# A nanobody against a bacterial sigma 54 modulation protein

The target is the bacterial sigma 54 modulation protein / S30EA ribosomal protein.

Target sequence: MNIIIKSVDFKAGKNLEAFIKEKVKKLFDQCDNIIRANVILRKGASKKHENRLCEIRLVVPGYDHYVKKSSIGYRRAVSQSVDVLQEILRRNKSRSLAERVASA

Starting nanobody, numbered sequentially rather than by an antibody scheme: DVQLVESGGGLVQPGGSLRLSCAASGRTFSRYSMGWFRQAPGKAREFVVAIDDDGSTLDAVSLEGRFTISRDNAKNTVYLQINSLRPEDTAVYYCASNDDDDGPLSPKEDFYDYWGQGTLVTVSS

Folding the sequences together gives this model.
Amino acid sequence: MNIIIKSVDFKAGKNLEAFIKEKVKKLFDQCDNIIRANVILRKGASKKHENRLCEIRLVVPGYDHYVKKSSIGYRRAVSQSVDVLQEILRRNKSRSLAERVASA
Amino acid sequence: DVQLVESGGGLVQPGGSLRLSCAASGRTFSRYSMGWFRQAPGKAREFVVAIDDDGSTLDAVSLEGRFTISRDNAKNTVYLQINSLRPEDTAVYYCASNDDDDGPLSPKEDFYDYWGQGTLVTVSS
Repeated sequence: MNIIIKSVDFKAGKNLEAFIKEKVKKLFDQCDNIIRANVILRKGASKKHENRLCEIRLVVPGYDHYVKKSSIGYRRAVSQSVDVLQEILRRNKSRSLAERVASA
Repeated sequence: DVQLVESGGGLVQPGGSLRLSCAASGRTFSRYSMGWFRQAPGKAREFVVAIDDDGSTLDAVSLEGRFTISRDNAKNTVYLQINSLRPEDTAVYYCASNDDDDGPLSPKEDFYDYWGQGTLVTVSS
């Protein structure tokens, strides 16, 4: 399970990193052929509301899946990003298998 | 809602020590990062030190360990111990907090959502 976490202009604490790893693990449990998950946390430039950003790039054979979410907190932004990726993986199981067969 | 109140500022002599307090109210702050900034007259506000929920710290390198942050979660209070005071430490000292669970440690002001009114520290020359 290869999870890379980058925090732009700040240091993420142990509890936040553990939360991210636990949430992202759901994606690895759901799909056996995930190569890597790249998680980027950053603060948006201006307003106070939903300016905690999470970007996740999920590297899977054939395609990268990319999600970007903004929220009032990083934990929520991560959870929302993982929820979207879980749906994407669910929809694309048949397509991902077909593409693998087609490109053999 | 969330309020931060600094105290402990005053006039001190060079080489002296001072302990500032920042009392938080409106929530249990033990899950959030807390930081100290300072602003000398006519200068931009600058980062001093911050502490996260697990006790890890981030210090401004130029201050070389003269500033120590600690927290007492039972009292919802964070402290700044200032040692070996110098005239250039004369400034208004501000306590700040972010609004994130397990909040980030950052020297940048825009990572902090709540700010106190400040407490003046004057070091006589």

Every structure and outcome here is a computed prediction, with no measured affinity behind it.

## The CDR3 loop

Each candidate is built from the template, the best design so far, which at first is the starting nanobody. Its D101 grazes target R75, and its F111 rests against target D9, F10 and K43. How does D101N/F111I stack up against the template?

It falls behind in predicted binding, and no reliable pose emerges. Isoleucine may be a poor substitute for a flat aromatic ring, but a negative charge disappears at the same time, so neither edit can be singled out.

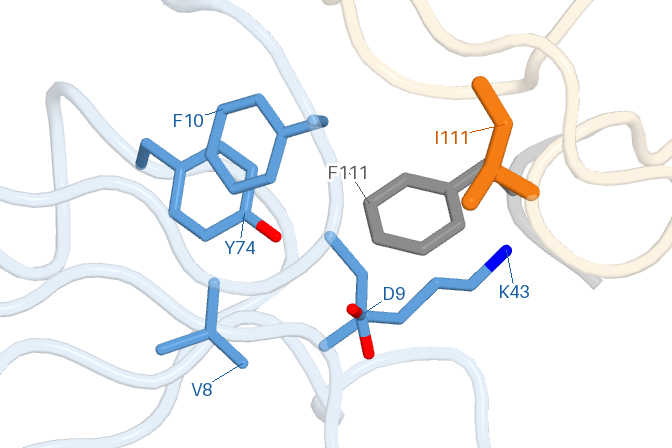
F111I near target D9, F10, K43 and Y74, with the old side chain gray, the new one orange and target residues blue. In every panel, a dashed line is a polar contact in that particular model; the text goes by what most predictions agree on, which may be fewer bonds.

Binder D102 lies against target L16 and R75, forming a salt bridge with the arginine, while binder P107 just reaches target D9. Would passing over D102L/P107H mean missing a better binder?

No, predicted binding declines, and the nanobody's placement becomes uncertain. Leucine cannot pair with a positive charge, which is a plausible cost, though replacing proline may also loosen the loop.

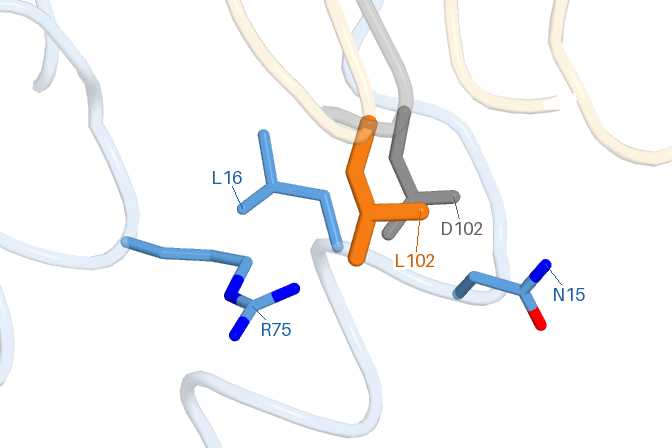
D102L beside target N15, L16 and R75.

Binder L105 meets target K11 through both a backbone-to-backbone hydrogen bond and packing. Is L105F a gain or a loss?

It is a predicted loss, with no dependable pose. Both side chains are hydrophobic, so that property alone seems insufficient here. A rigid ring may fit along the lysine less well than leucine does.

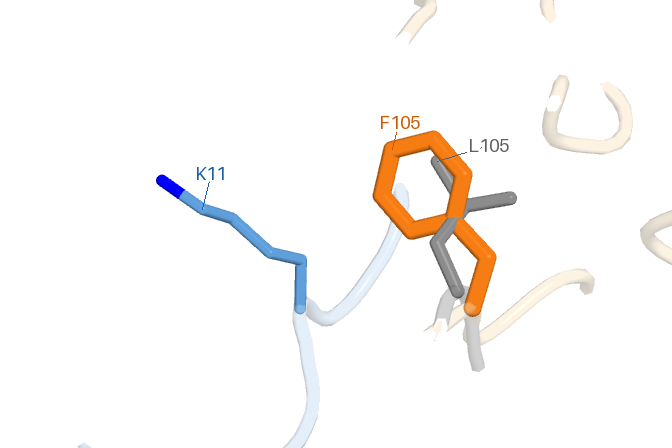
L105F next to target K11.

## CDR2 and CDR3 along the target's loops

Two binder aspartates make only glancing contact, D54 with target K14 and D101 with target R75. How would you describe the impact of D54R/D101Y?

The computed impact is negative, and the complex is too uncertain to read. Arginine near K14 could bring repulsion between like charges, but the bulky tyrosine could contribute too.

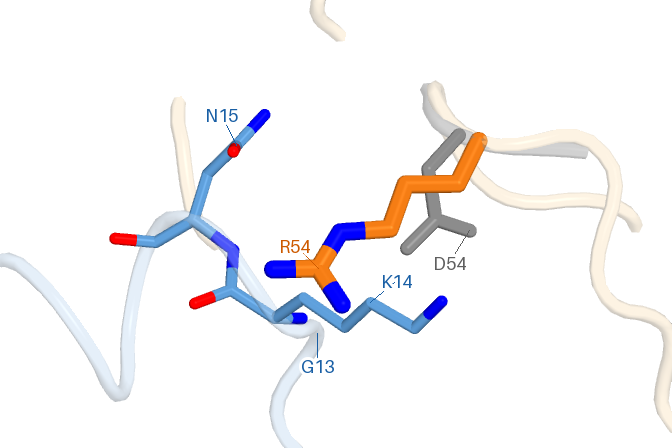
D54R laid onto the template's pose, near target G13, K14 and N15.

Binder N98 has no consistent contact with the target, whereas P104 sits against target F10 and Y74. Does N98F/P104V retain, exceed or fall short of the template's binding?

It exceeds it in the prediction and becomes the template. V104 keeps both aromatic partners, and F98 still has no regular partner. In CDR2, D54 now lies against target N15 and hydrogen bonds to its backbone, while S56 bonds to the backbone of target K14. Binder D100 gives up its packing and salt bridge with target R52, and D102 leaves target L16. Perhaps a reshaped CDR3 lets CDR2 settle closer, though either edit could be responsible.

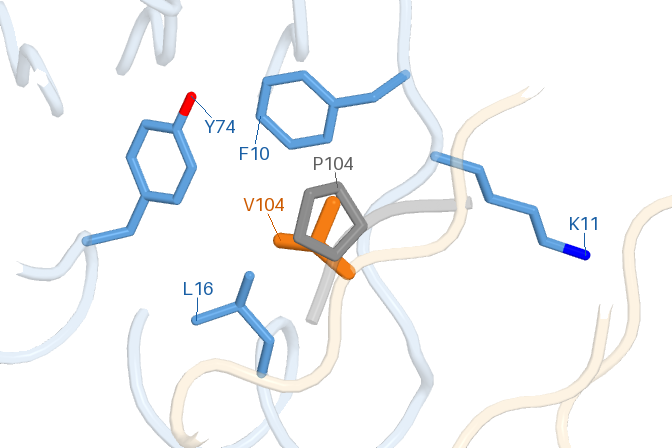
P104V among target F10, K11, L16 and Y74.

Binder D54 now holds target N15, and F111 leans on target F10 and K43. How would D54L/F111L change the interaction?

It is predicted to weaken it greatly, leaving no trustworthy pose. Leucine's side chain offers neither aspartate's hydrogen bonding nor phenylalanine's flat face, so two separate patches may suffer together.

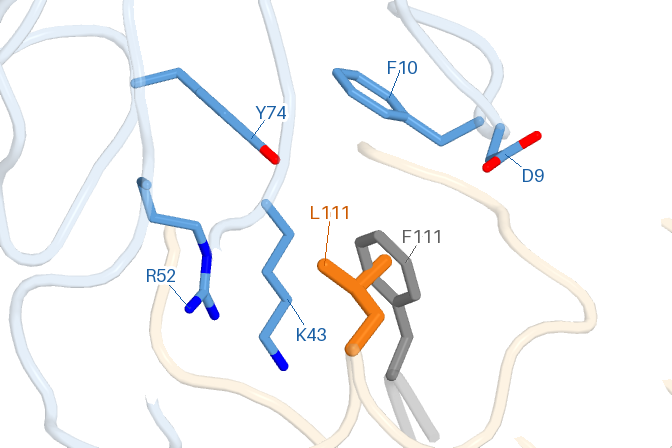
F111L with target D9, F10, K43, R52 and Y74.

Now take F111 alone, still against target F10 and K43. How does F111W compare with the template?

It comes out far ahead in predicted binding and is carried forward. W111 touches the same two residues, so new partners do not explain the gain. The larger indole probably covers more of the F10 ring and the hydrocarbon stem of K43, a reading consistent with the setbacks of candidates carrying the smaller isoleucine or leucine.

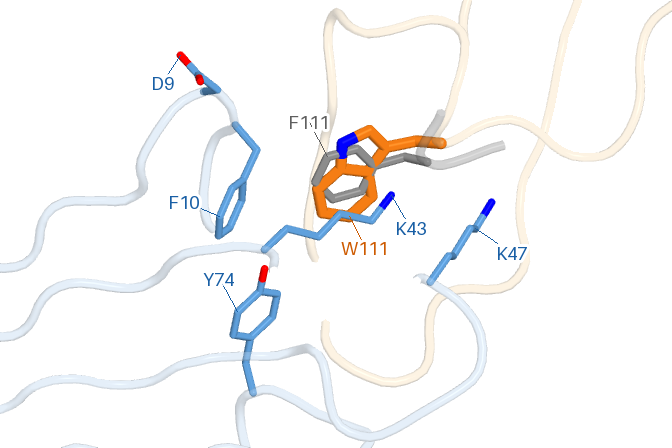
F111W with target D9, F10, K43, K47 and Y74.

Binder L105 still lies along the positively charged target K11, with their backbones hydrogen bonded. If we skip L105D, do we overlook a better binder?

No, expected binding drops steeply, and no convincing pose remains. An opposite charge nearby does not guarantee a useful salt bridge. Lysine also has a long nonpolar stem, which leucine probably covers well, whereas aspartate is short and costly to strip of water.

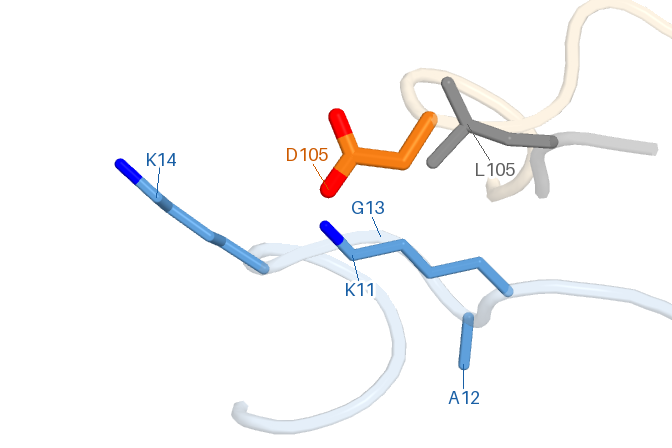
L105D alongside target K11, A12, G13 and K14.

## CDR1 and CDR2

In the binder, R31 of CDR1 sits close to target R75, another arginine, and D52 of CDR2 brushes target G13. Would you call R31T/D52I a gain or a loss?

It is a predicted gain, and both edits join the template. T31 makes no lasting target contact, and I52 still only brushes G13. Relief of repulsion between the arginines is a reasonable explanation, but removing a charge from position 52 may help as well, and this pair cannot separate the two.

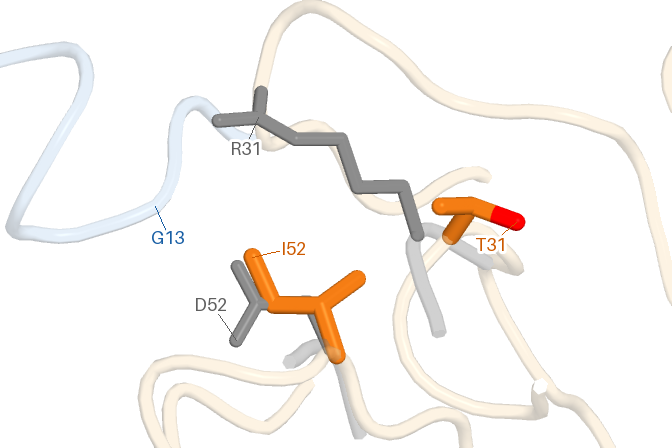
R31T/D52I, shown with target G13.

In this template, D54 nestles against target K14 and N15 and hydrogen bonds to the backbone of each, while its own backbone bonds to K14. What impact would you expect from D54P?

The modelled impact is strongly negative. P54 still touches N15, but the hydrogen bonds at this position and the packing against K14 vanish. A new bond from the backbone of binder D101 to target R75 does not compensate. Proline has neither a carboxylate nor a backbone NH, so this single edit suggests that the polar network matters, although proline may also distort the turn.

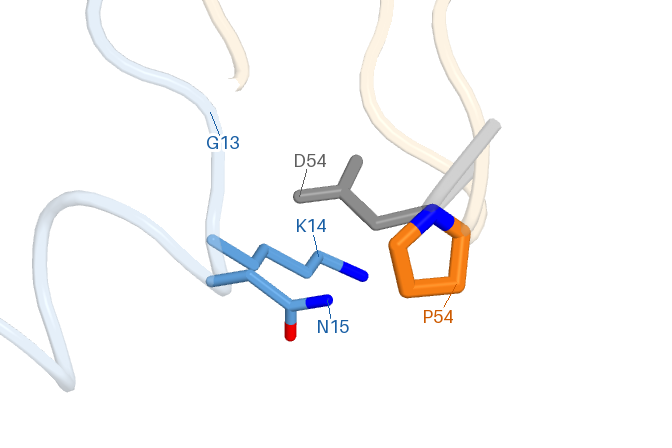
D54P facing target G13, K14 and N15.

## The flanks and center of the interface

While binder D54 engages target K14 and N15, binder K108 rests on target D9 at the other end of the same stretch. Does D54L/K108F match, beat or trail the template?

It trails by a wide margin in predicted binding and cannot be placed with confidence. Losing the aspartate's hydrogen bonds would fit the proline result. Phenylalanine also removes a positive charge beside acidic D9, and its share of the loss is unknown.

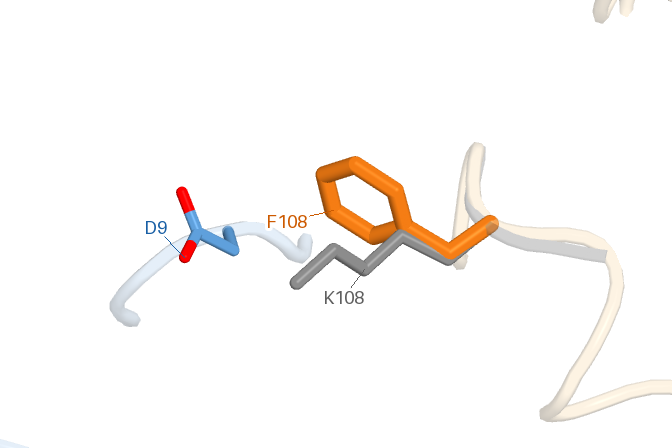
K108F laid onto the template's pose, beside target D9.

Binder V104 and W111 both contact target F10, with V104 also reaching Y74 and W111 reaching K43. What would V104P/W111F, which restores the starting residues, do to the interaction?

It would weaken it sharply, according to the prediction, and the pose becomes unreliable. The other accumulated edits apparently cannot make up for this pair. Tryptophan has already shown its value alone, so its removal may explain much of the decline, while valine's own contribution stays unresolved.

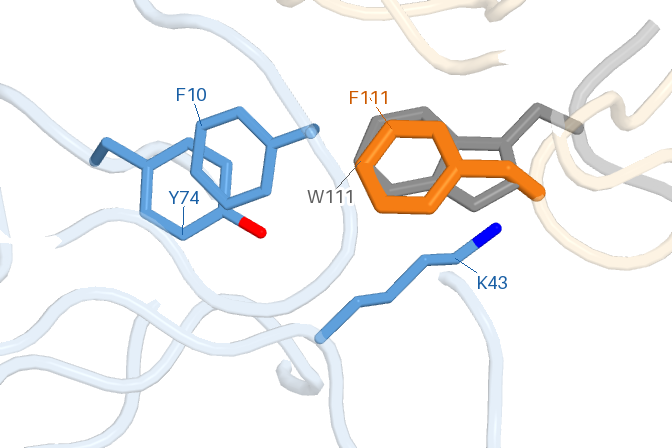
W111F against target F10, K43 and Y74.

Binder G103 and L105 hydrogen bond, backbone to backbone, with target G13 and K11 respectively, and the leucine also presses against K11. Where does G103D/L105Q stand relative to the template?

It stands far behind in computed binding. Both backbone bonds survive, and D103 even adds a salt bridge to target R75, but Q105 loses the packing against K11. Binder D54 no longer packs against target N15, S56 loses its bond to target K14, and D102 loses its backbone bond to R75. A side chain in place of glycine may shift the loop, or glutamine may seat it poorly. Either way, the added salt bridge is not enough.

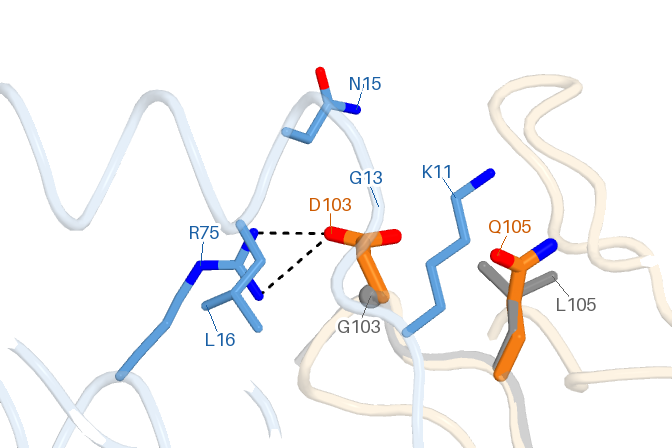
G103D/L105Q among target K11, G13, N15, L16 and R75.

Binder S56 hydrogen bonds to the backbone of target K14, and D101 skims target R75. Would leaving out S56N/D101Y cost us a better binder?

No, predicted binding is much poorer. N56 keeps the bond and adds packing against K14, Y101 lightly touches target I72 and R75, and binder D102 regains target L16. However, D54 loses its hydrogen bonds and packing with K14. The longer asparagine may displace its neighbor, though the tyrosine, present in an earlier losing candidate too, cannot be cleared.

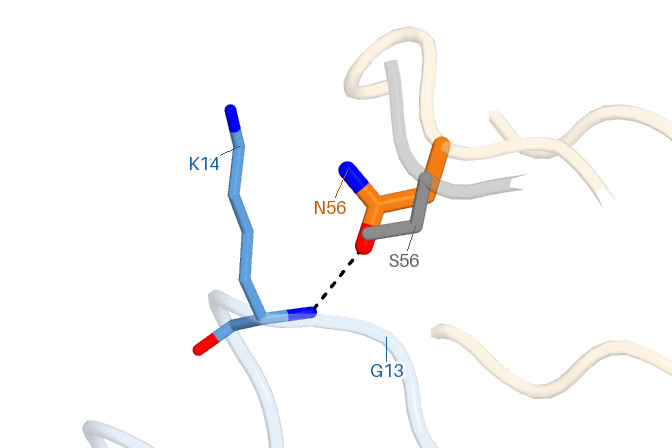
S56N beside target G13 and K14.

## Around target D9 to G13

Consider again binder D101, at the fringe of target R75, and L105, lying along target K11. Does D101N/L105T help or hurt?

It hurts predicted binding. N101 remains at the fringe, and T105 keeps the backbone bond but no longer packs against K11. Binder S106 picks up a hydrogen bond to the backbone of target D9 and contact with F10, without rescuing the candidate. Threonine is probably too short and polar to stand in for leucine, although the lost charge at 101 may also count.

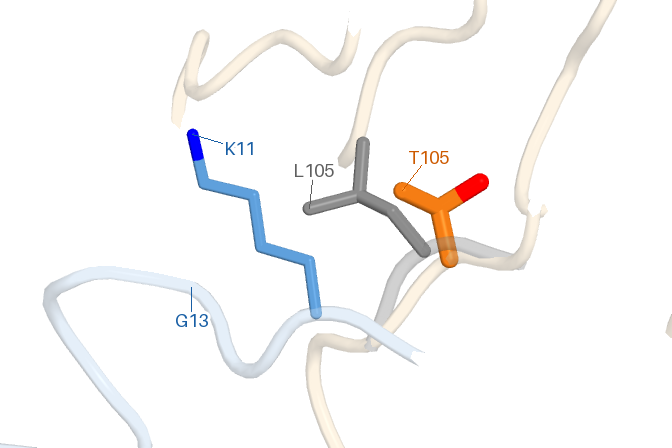
L105T near target K11 and G13.

Binder I52 makes faint contact with target G13, and K108 lies against target D9. What effect does I52A/K108R have?

The predicted effect is negative. A52 has no persistent target contact and R108 only grazes D9, while the backbone of binder D101 gains a bond to target R75. Arginine preserves lysine's charge but not its shape, and alanine fills less space than isoleucine, so a looser fit at either site could explain the result.

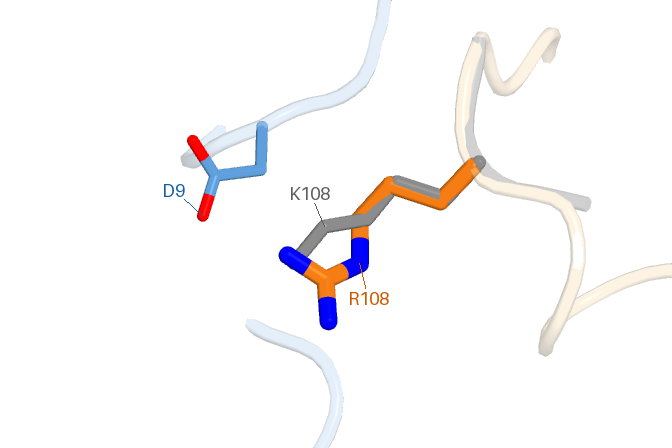
K108R next to target D9.

Beside binder L105 and its contact with target K11, S106 lightly touches target D9 and F10. Does L105V/S106G keep, surpass or fall short of the template's binding?

It falls short in the prediction. V105 retains both the bond and the packing with K11, and G106 just reaches F10. Binder I52 gains contact with K11, and D110 forms a salt bridge with target K43. Yet CDR2 loses the packing of D54 against target N15, the bond from S56 to target K14 and the backbone bond from T57 to K11. A shorter side chain or a more flexible backbone in CDR3 may alter how the neighboring loop sits.

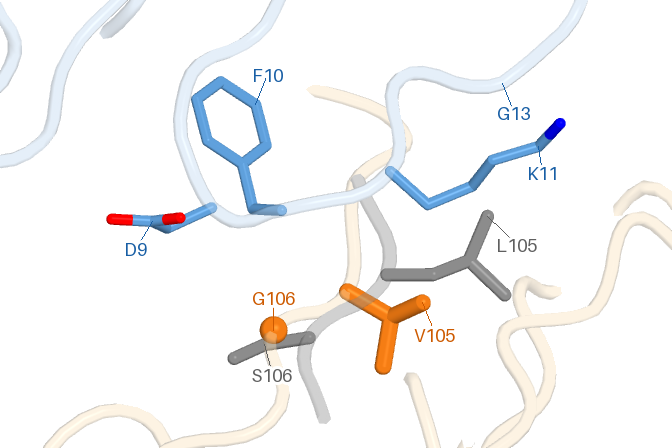
L105V/S106G with target D9, F10, K11 and G13.

## The whole interface

The best design carries R31T/D52I/N98F/P104V/F111W. It is predicted to bind far better than the starting nanobody, and its interface is modelled with confidence.

Its sequence: DVQLVESGGGLVQPGGSLRLSCAASGRTFSTYSMGWFRQAPGKAREFVVAIIDDGSTLDAVSLEGRFTISRDNAKNTVYLQINSLRPEDTAVYYCASFDDDDGVLSPKEDWYDYWGQGTLVTVSS

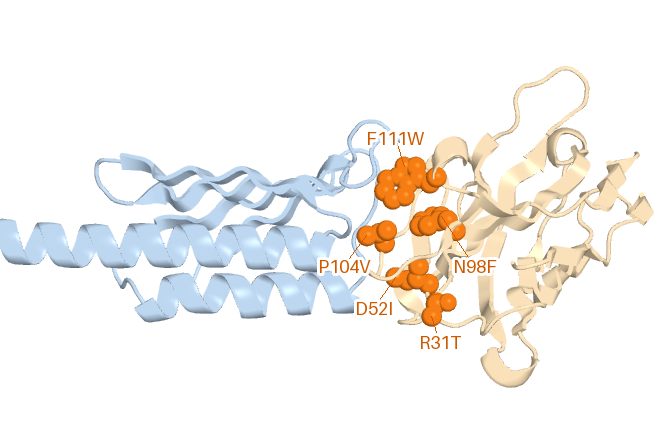
The final complex, with the target pale blue, the binder pale orange and side chains that differ from the start as orange spheres.

So what does this target want? Around its F10, the predictions favor a broad aromatic side chain at binder position 111, where tryptophan gives the clearest single gain. Compact, hydrophobic V104 sits against target F10 and Y74, though its benefit is seen only together with F98. Along target K11, they favor leucine at 105, since candidates with aromatic, acidic, polar or shorter replacements all fare worse.

From target K11 to N15, the predictions favor hydrogen bonds involving the backbone. Binder D54, S56, T57, G103 and L105 supply them, with the strongest case for a short polar side chain at D54. Binder L58 adds packing against K11, D102 bonds to the backbone of target Y74 and R75, and K108 meets target D9, although none of these three is tested alone. Uncharged T31 and I52 are favored as a pair, possibly because a positive charge near target R75 is best avoided.

The predictions argue against shrinking the side chain at 111, replacing D54 or L105, and accepting a new salt bridge at the expense of the contacts that seat CDR2.